The target is the tail terminator.

Target sequence: MEAPITFPDVERLIIDNLKFRSEFAGVEIDNRPAADFDGKRKAVLVSRTGGAWVDDLHLDQPLVELEVYGPDKTAAHALSLLVRTALLQLRGTVYGSAVVHDVVETEAVRWFPDFNRPGANRYRTTVWLALRPVS

Starting nanobody (numbered sequentially, like the target): QVQLQESGGGLVQPGGSLRLSCAASGLTYRANGMSWYRQAPGKERELVATTFSVFDLIQYADSVKGRFTISRDNAKNTVSLQMNSLKPEDTAVYYCNLYAVRGRDEYEYWGQGTQVTVSS

Backbone model:
């Protein structure tokens, strides 16, 4: 008999994992921008944009968007490729009561201008995860 | 336009078996997941089984584990539900559901349902 399932906040799962990686030293990683963020420094914004939590199957399958900024387009692109690699490496990670069963890329890294921050350099990628209970 | 067509429902005695099928038409790509739901009279719709081709993952509701088997044929864009050891409480309308993700957009499609009646 399985205990009631509580799935963690996937945004926090990703943020906590990425922040401790050496390749992201000096990179601001959060689920919201700083109040004075102009989009011209290294940053990663993590947002769950969808995916169903299926109580009856003991499964969460979040769809997560990552926005990656840098001081220039080359830096932002390079950072976005590191983020992509780190996201795929989440497979098998345990966080709280859940394990990351799988991560798949549903939107490849692409240039995505930020019209609210003129001159910012932003790339975007989207991943779909499967989270299962630790058993 | 994506359309789902269920088949295989009917009347069966307790302990019997039925095989449901769902064919997806108008789909030019592999669905991320396909599921079976059911709704008994006076009850809410409940998830029965799901196959997530992208994750290579199959999950069942506890009430049907060991009795029902979901399978898919990606070449034909079909999903099937083999239902064995059927019980009166399995009586419901069974619905096929298709879930797809393209980029950052989600798509969900439902079939019209097929009646399964388990009666002595």
């Amino acid at each position: 008999m399985e205990a009631p399932i509580t799935f963690p906040d996937v945004e926090r799962l990703i943020i906590d994992n990425l922040k401790f990686r050496s390749e992201f030293a000096g990179v601001e990683i959060d689920n919201r921008p700083a109040a004075d963020f102009d989009g011209k420094r290294k940053a990663v914004l993590v947002s769950r944009t969808g995916g169903a939590w299926v109580d009856d199957l003991h499964l969460d399958q979040p769809l997560v968007e990552l926005e990656v900024y840098g001081p220039d387009k080359t830096a932002a692109h390079a950072l976005s490729l590191l983020v992509r690699t780190a996201l795929l490496q989440l497979r098998g990670t345990v966080y709280g009561s859940a394990v990351v069963h799988d991560v798949v890329e549903t939107e490849a890294v692409r240039w995505f201008p930020d019209f609210n921050r003129p001159g910012a350099n932003r790339y975007r990628t989207t991943v779909w995860l499967a989270l299962r209970p630790v058993s | 336009q994506v359309q789902l067509q269920e088949s295989g429902g009917g009347l069966v005695q307790p302990g019997g078996s039925l095989r449901l099928s769902c064919a997806a038409s108008g789909l030019t790509y592999r669905a991320n997941g396909m599921s079976w739901y059911r709704q008994a009279p006076g009850k809410e719709r409940e998830l029965v089984a799901t196959t997530f081709s992208v994750f290579d993952l199959i999950q069942y509701a506890d009430s049907v584990k060991g009795r029902f088997t979901i399978s898919r044929d990606n070449a034909k864009n079909t999903v099937s539900l083999q239902m064995n050891s059927l019980k009166p409480e399995d009586t419901a309308v069974y619905y096929c559901n298709l879930y797809a993700v393209r980029g950052r957009d989600e798509y969900e499609y439902w079939g019209q349902g097929t009646q399964v009646t388990v009666s002595s």

Every structure and binding effect here is a computer prediction, not a measurement.

What happens when the nanobody takes F to L at position 55 (CDR2), with G to N at 103 and R to N at 104 (CDR3)?

Result: Predicted binding is greatly reduced, and no reliable complex emerges. In the template, the best design so far, F55 rests against target V104, W128 and A130, G103 hydrogen-bonds to target T106, and R104 forms a salt bridge with target E65. No single change can be blamed.

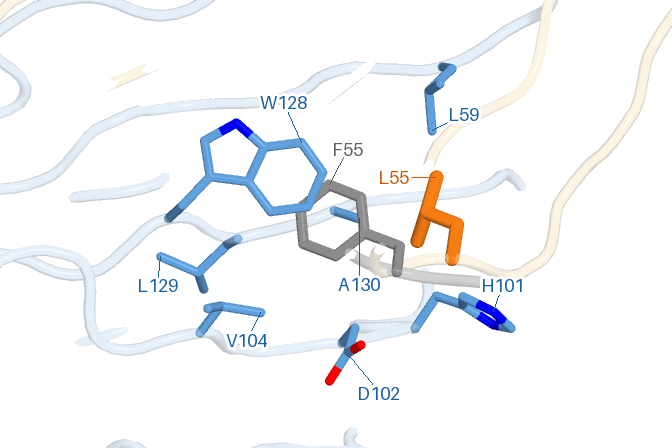
F to L at position 55 near target V104, W128 and A130, with the old side chain gray, the new orange and target residues blue. Throughout, dashed lines are the polar contacts of just the one model drawn; some don't hold up in repeat predictions, and the text doesn't count them.

What about G to L at position 33 (CDR1) with E to R at 108 (CDR3)?

Result: This mutant is far less likely to bind, by the model, which cannot place it with confidence. Neither original residue holds a steady contact, so lost contacts do not explain the drop.

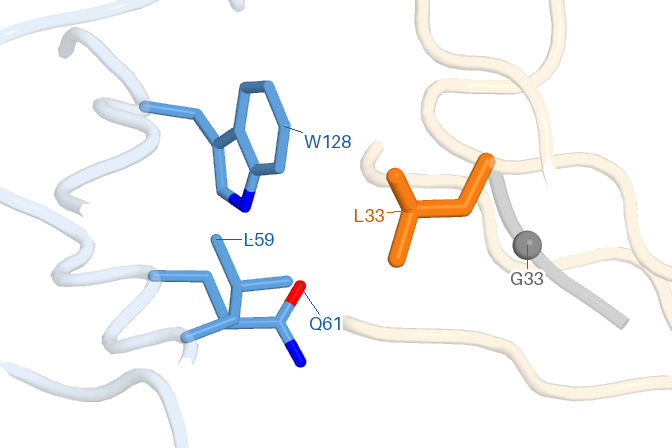
G to L at position 33, with target L59, Q61 and W128.

How does G to L at position 33 fare beside Y to F at 29, also in CDR1?

Result: Predicted affinity is much lower. F29, like the tyrosine, stays off the target. L33 reaches target W128, but the nanobody shifts, and its F52 loses target Q61 and W128. The added bulk may be hard to accommodate in this template.

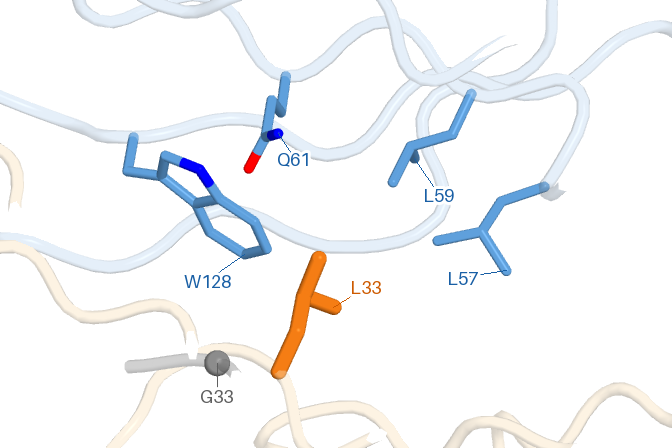
G to L at position 33, with target L57, L59, Q61 and W128.

What does E to Q at position 106, in CDR3, do alone?

Result: Predicted binding falls sharply, leaving no dependable pose. The nanobody's E106 lies against target G50 and L63 and hydrogen-bonds to the G51 backbone. Glutamine is similar in size but neutral, which suggests that the charged carboxylate matters.

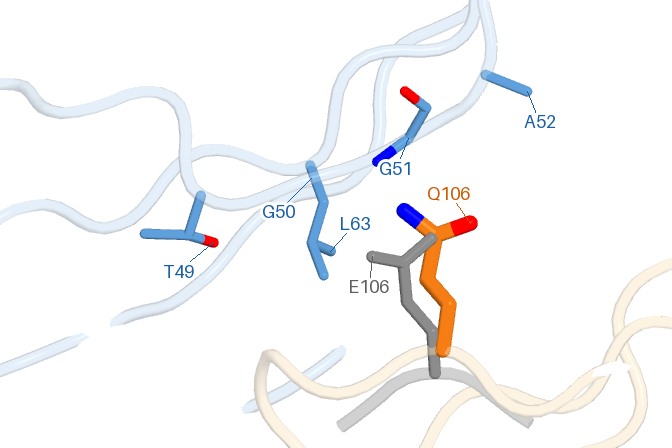
E to Q at position 106, overlaid on the template's pose, with target G50, G51 and L63.

What follows from T to Y at position 50 and F to H at 52, both in CDR2, plus R to D at 104?

Result: Predicted affinity is far lower, and the pose is uncertain. T50 only grazes target L57, while F52 sits against target L59, Q61 and W128. A more polar ring there, a bulkier residue at 50, or an aspartate facing target E65 could each contribute.

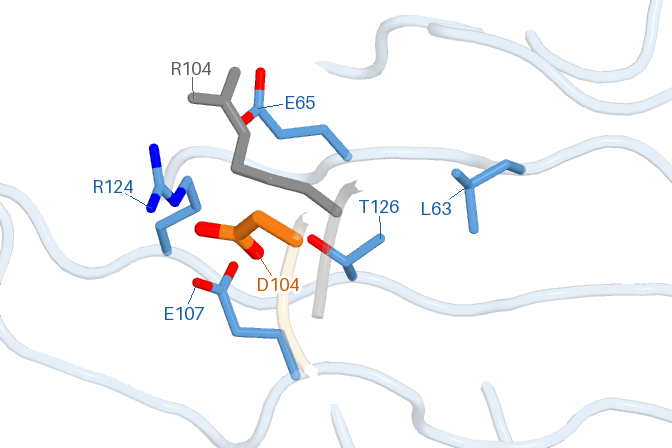
R to D at position 104, overlaid on the template's pose, with target E65 and R124.

How does F to L at position 55 combine with G to R at 103?

Result: The model rates binding far less likely and finds no convincing arrangement. Leucine may cover the target strands around V104 and W128 less well than a broad ring, but the accompanying arginine prevents a clean test.

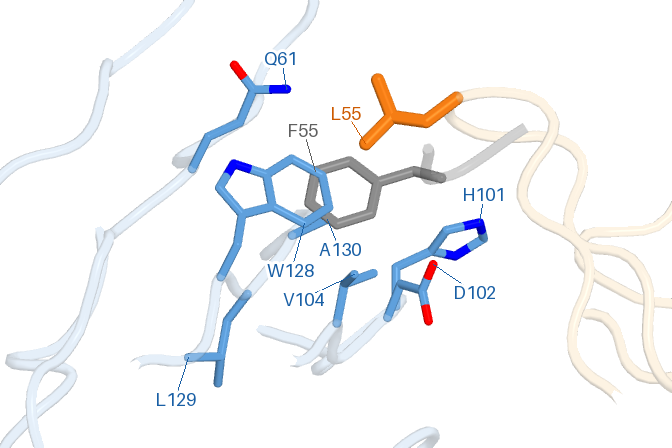
F to L at position 55, with target D102, V104, W128 and A130.

What comes of N to Y at position 32 (CDR1) and Y to F at 99 (CDR3)?

Result: Predicted binding is improved, and this mutant becomes the template. F99 keeps the contact with target W128, while Y32 touches it less than asparagine did. The gains appear elsewhere: nanobody A31 meets W128, and R30 and D56 form hydrogen bonds with target E105 and H101. The loops may settle more favorably.

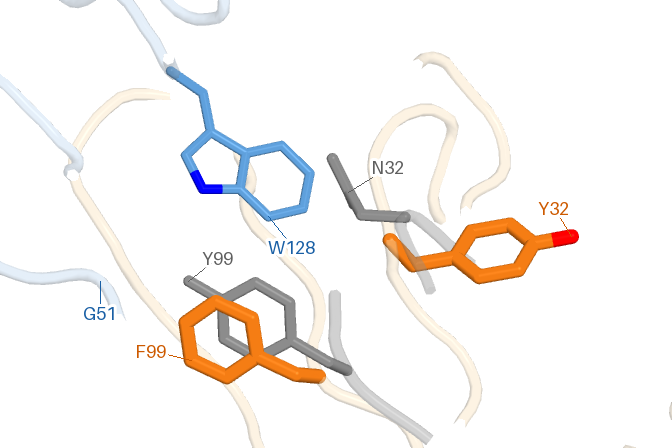
Y to F at position 99 and N to Y at 32, with target G51 and W128.

What about G to H at position 103 with R to Y at 104?

Result: Predicted affinity is about the same, so the template stays. H103 keeps the backbone pairing with target T106 and adds contact with E107. Y104 gives up the salt bridge to target E65 but lies against E107 and R124. New packing, and relief from an arginine near positive R124, may offset that loss.

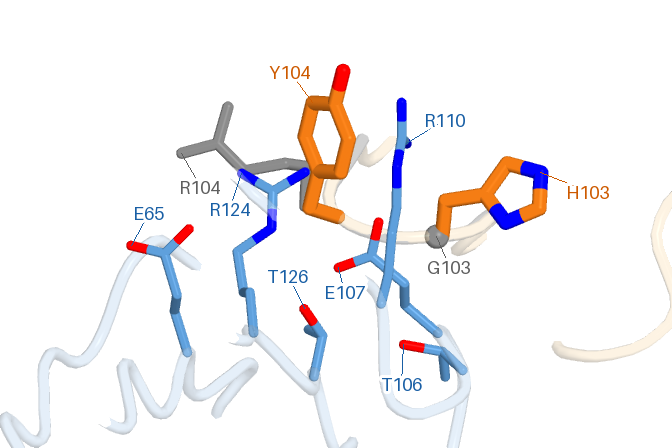
R to Y at position 104 and G to H at 103, with target E65, T106, E107 and R124.

What happens with Y to D at position 32, G to N at 33 and V to K at 101 (CDR3)?

Result: Predicted binding is greatly reduced, with no trustworthy pose. Y32 and G33 only brush target W128, whereas V101 nestles against L63, T106 and W128. Charged or polar groups probably suit this largely nonpolar patch poorly.

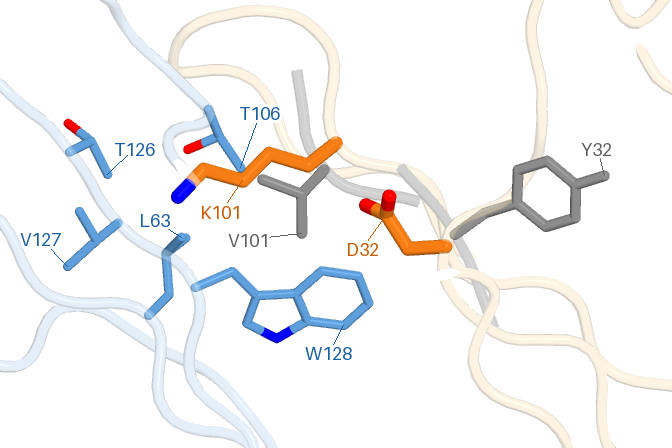
V to K at position 101 and Y to D at 32, overlaid on the template's pose, with target L63, T106 and W128.

What is the effect of A to Y at position 31, in CDR1?

Result: Predicted affinity is higher, and the change is carried forward. Alanine touches only target W128; tyrosine spans V104, T106 and W128 and hydrogen-bonds to the E105 backbone, as nanobody R30 loses its own bond there. Wider coverage of these strands plausibly explains the gain.

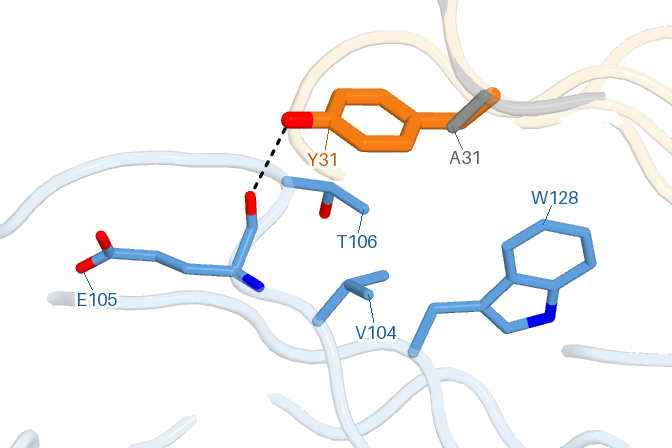
A to Y at position 31, with target V104, E105, T106 and W128.

And Y to F at position 31?

Result: Predicted binding is essentially unchanged, and tyrosine stays. Phenylalanine keeps the same packing without the bond to target E105, so the ring seems to matter more than the hydroxyl.

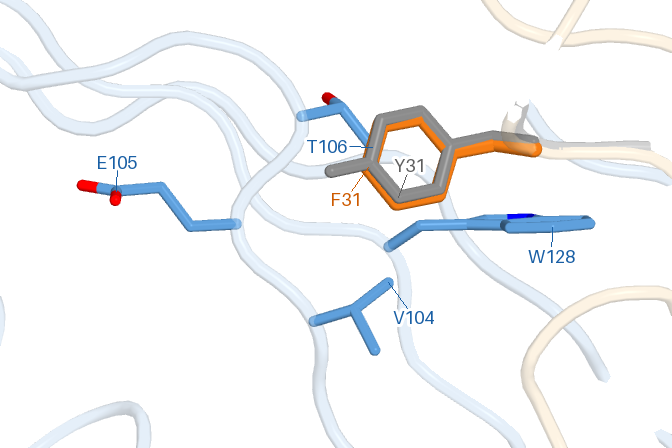
Y to F at position 31, with target V104, E105, T106 and W128.

How does the template respond to G to L at position 33, F to Y at 99 and E to R at 108?

Result: The mutant is more likely to bind, by the model, and becomes the template. L33 goes beyond glycine's faint touch on target W128 to reach A52, W53 and Q61 too. Y99 and R108 hydrogen-bond to the target's G51 backbone, and nanobody L47 and T50 now meet W53. This sequence differs from the second mutant only by Y31 and Y32, so the value of L33 and R108 appears to depend on the neighboring CDR1 residues.

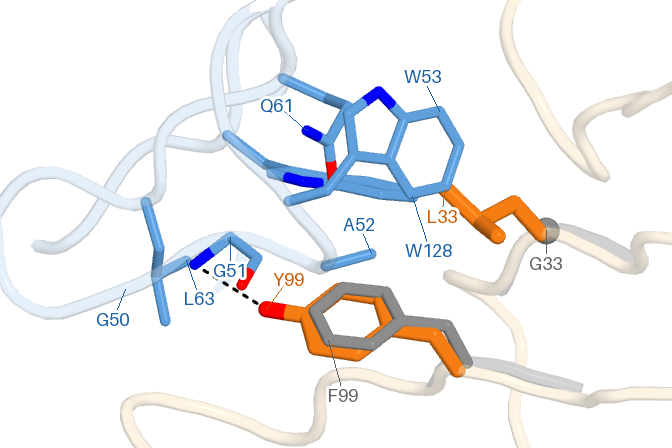
F to Y at position 99 and G to L at 33, with target G51, A52, W53, Q61 and W128.

What do F to Y at position 55, Y to L at 99 and G to N at 103 do together?

Result: Predicted affinity drops steeply. Y55 keeps most of phenylalanine's contacts, and N103 still pairs with target T106. L99, however, loses target G51, A52 and W128, and nanobody L33 and L47 lose W53. The missing ring at 99 is a plausible cause, though untested alone.

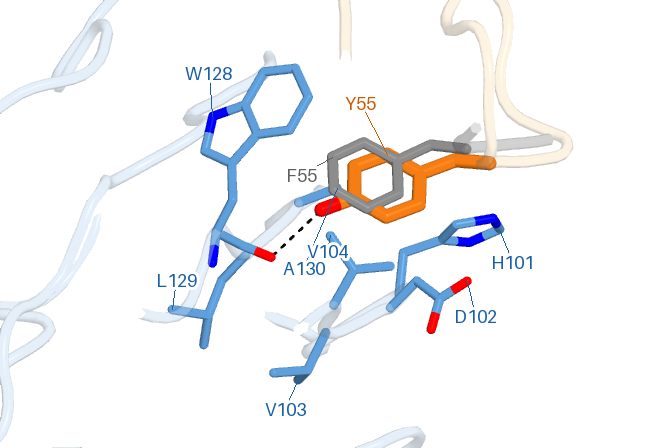
F to Y at position 55, with target D102, V104, W128 and A130.

What about V to N at position 54 (CDR2) with E to I at 106?

Result: Predicted binding is much reduced. Polar N54 only skims target V104, where valine sits snugly. I106 still touches target G50 and L63 but cannot hydrogen-bond to G51, and nanobody L33 loses A52 and W53. This fits a need for the carboxylate, though position 54 may share the blame.

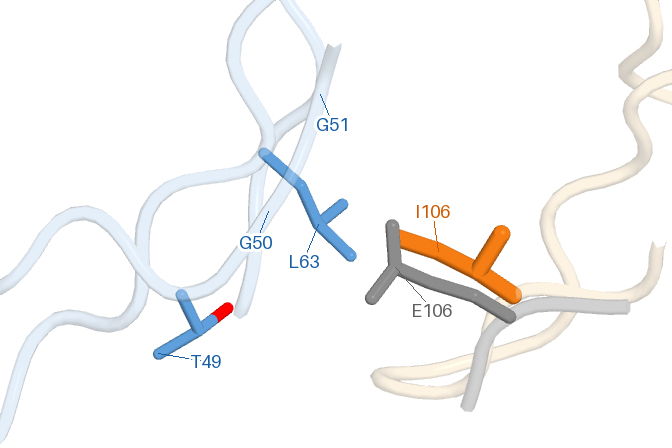
E to I at position 106, with target G50, G51 and L63.

What does G to N at position 103 do by itself?

Result: Predicted affinity is little changed, and the template stands. Asparagine adds contact with target E107 and preserves the T106 hydrogen bonds, which rely on backbone atoms. The losses in earlier mutants carrying N103 therefore probably stem from their other changes.

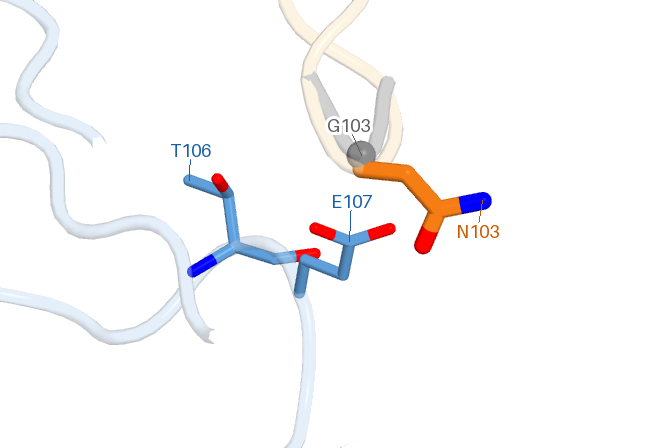
G to N at position 103, with target T106 and E107.

The best design carries Y31, Y32, L33 and R108, with Y99 restored. Its interface is confidently modelled, and its predicted affinity is far higher than the starting nanobody's.

Final sequence: QVQLQESGGGLVQPGGSLRLSCAASGLTYRYYLMSWYRQAPGKERELVATTFSVFDLIQYADSVKGRFTISRDNAKNTVSLQMNSLKPEDTAVYYCNLYAVRGRDEYRYWGQGTQVTVSS

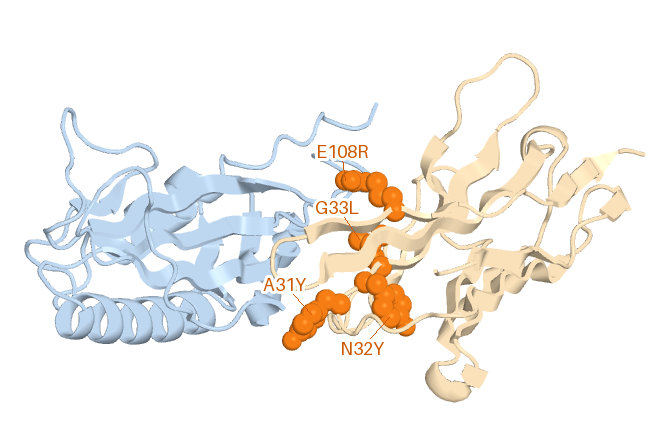
The final complex, with the target pale blue, the nanobody pale orange and side chains that differ from the start as orange spheres.

For this target, the predictions favor nonpolar coverage around its V104, T106 and W128: aromatic rings at nanobody positions 31, 52, 55 and 99, and valines at 54 and 101. Along the target's G51 to W53 stretch, they favor E106, joined by L33, Y99 and R108 once Y31 and Y32 are present. Position 103 pairs with target T106 through its backbone and tolerates asparagine, or histidine alongside Y104. They disfavor replacing E106 and adding L33 to the original CDR1. With less certainty, since these changes come in groups, they also disfavor leucine at 55 or 99, polar residues at 52, 54 or 101, and aspartate at 104.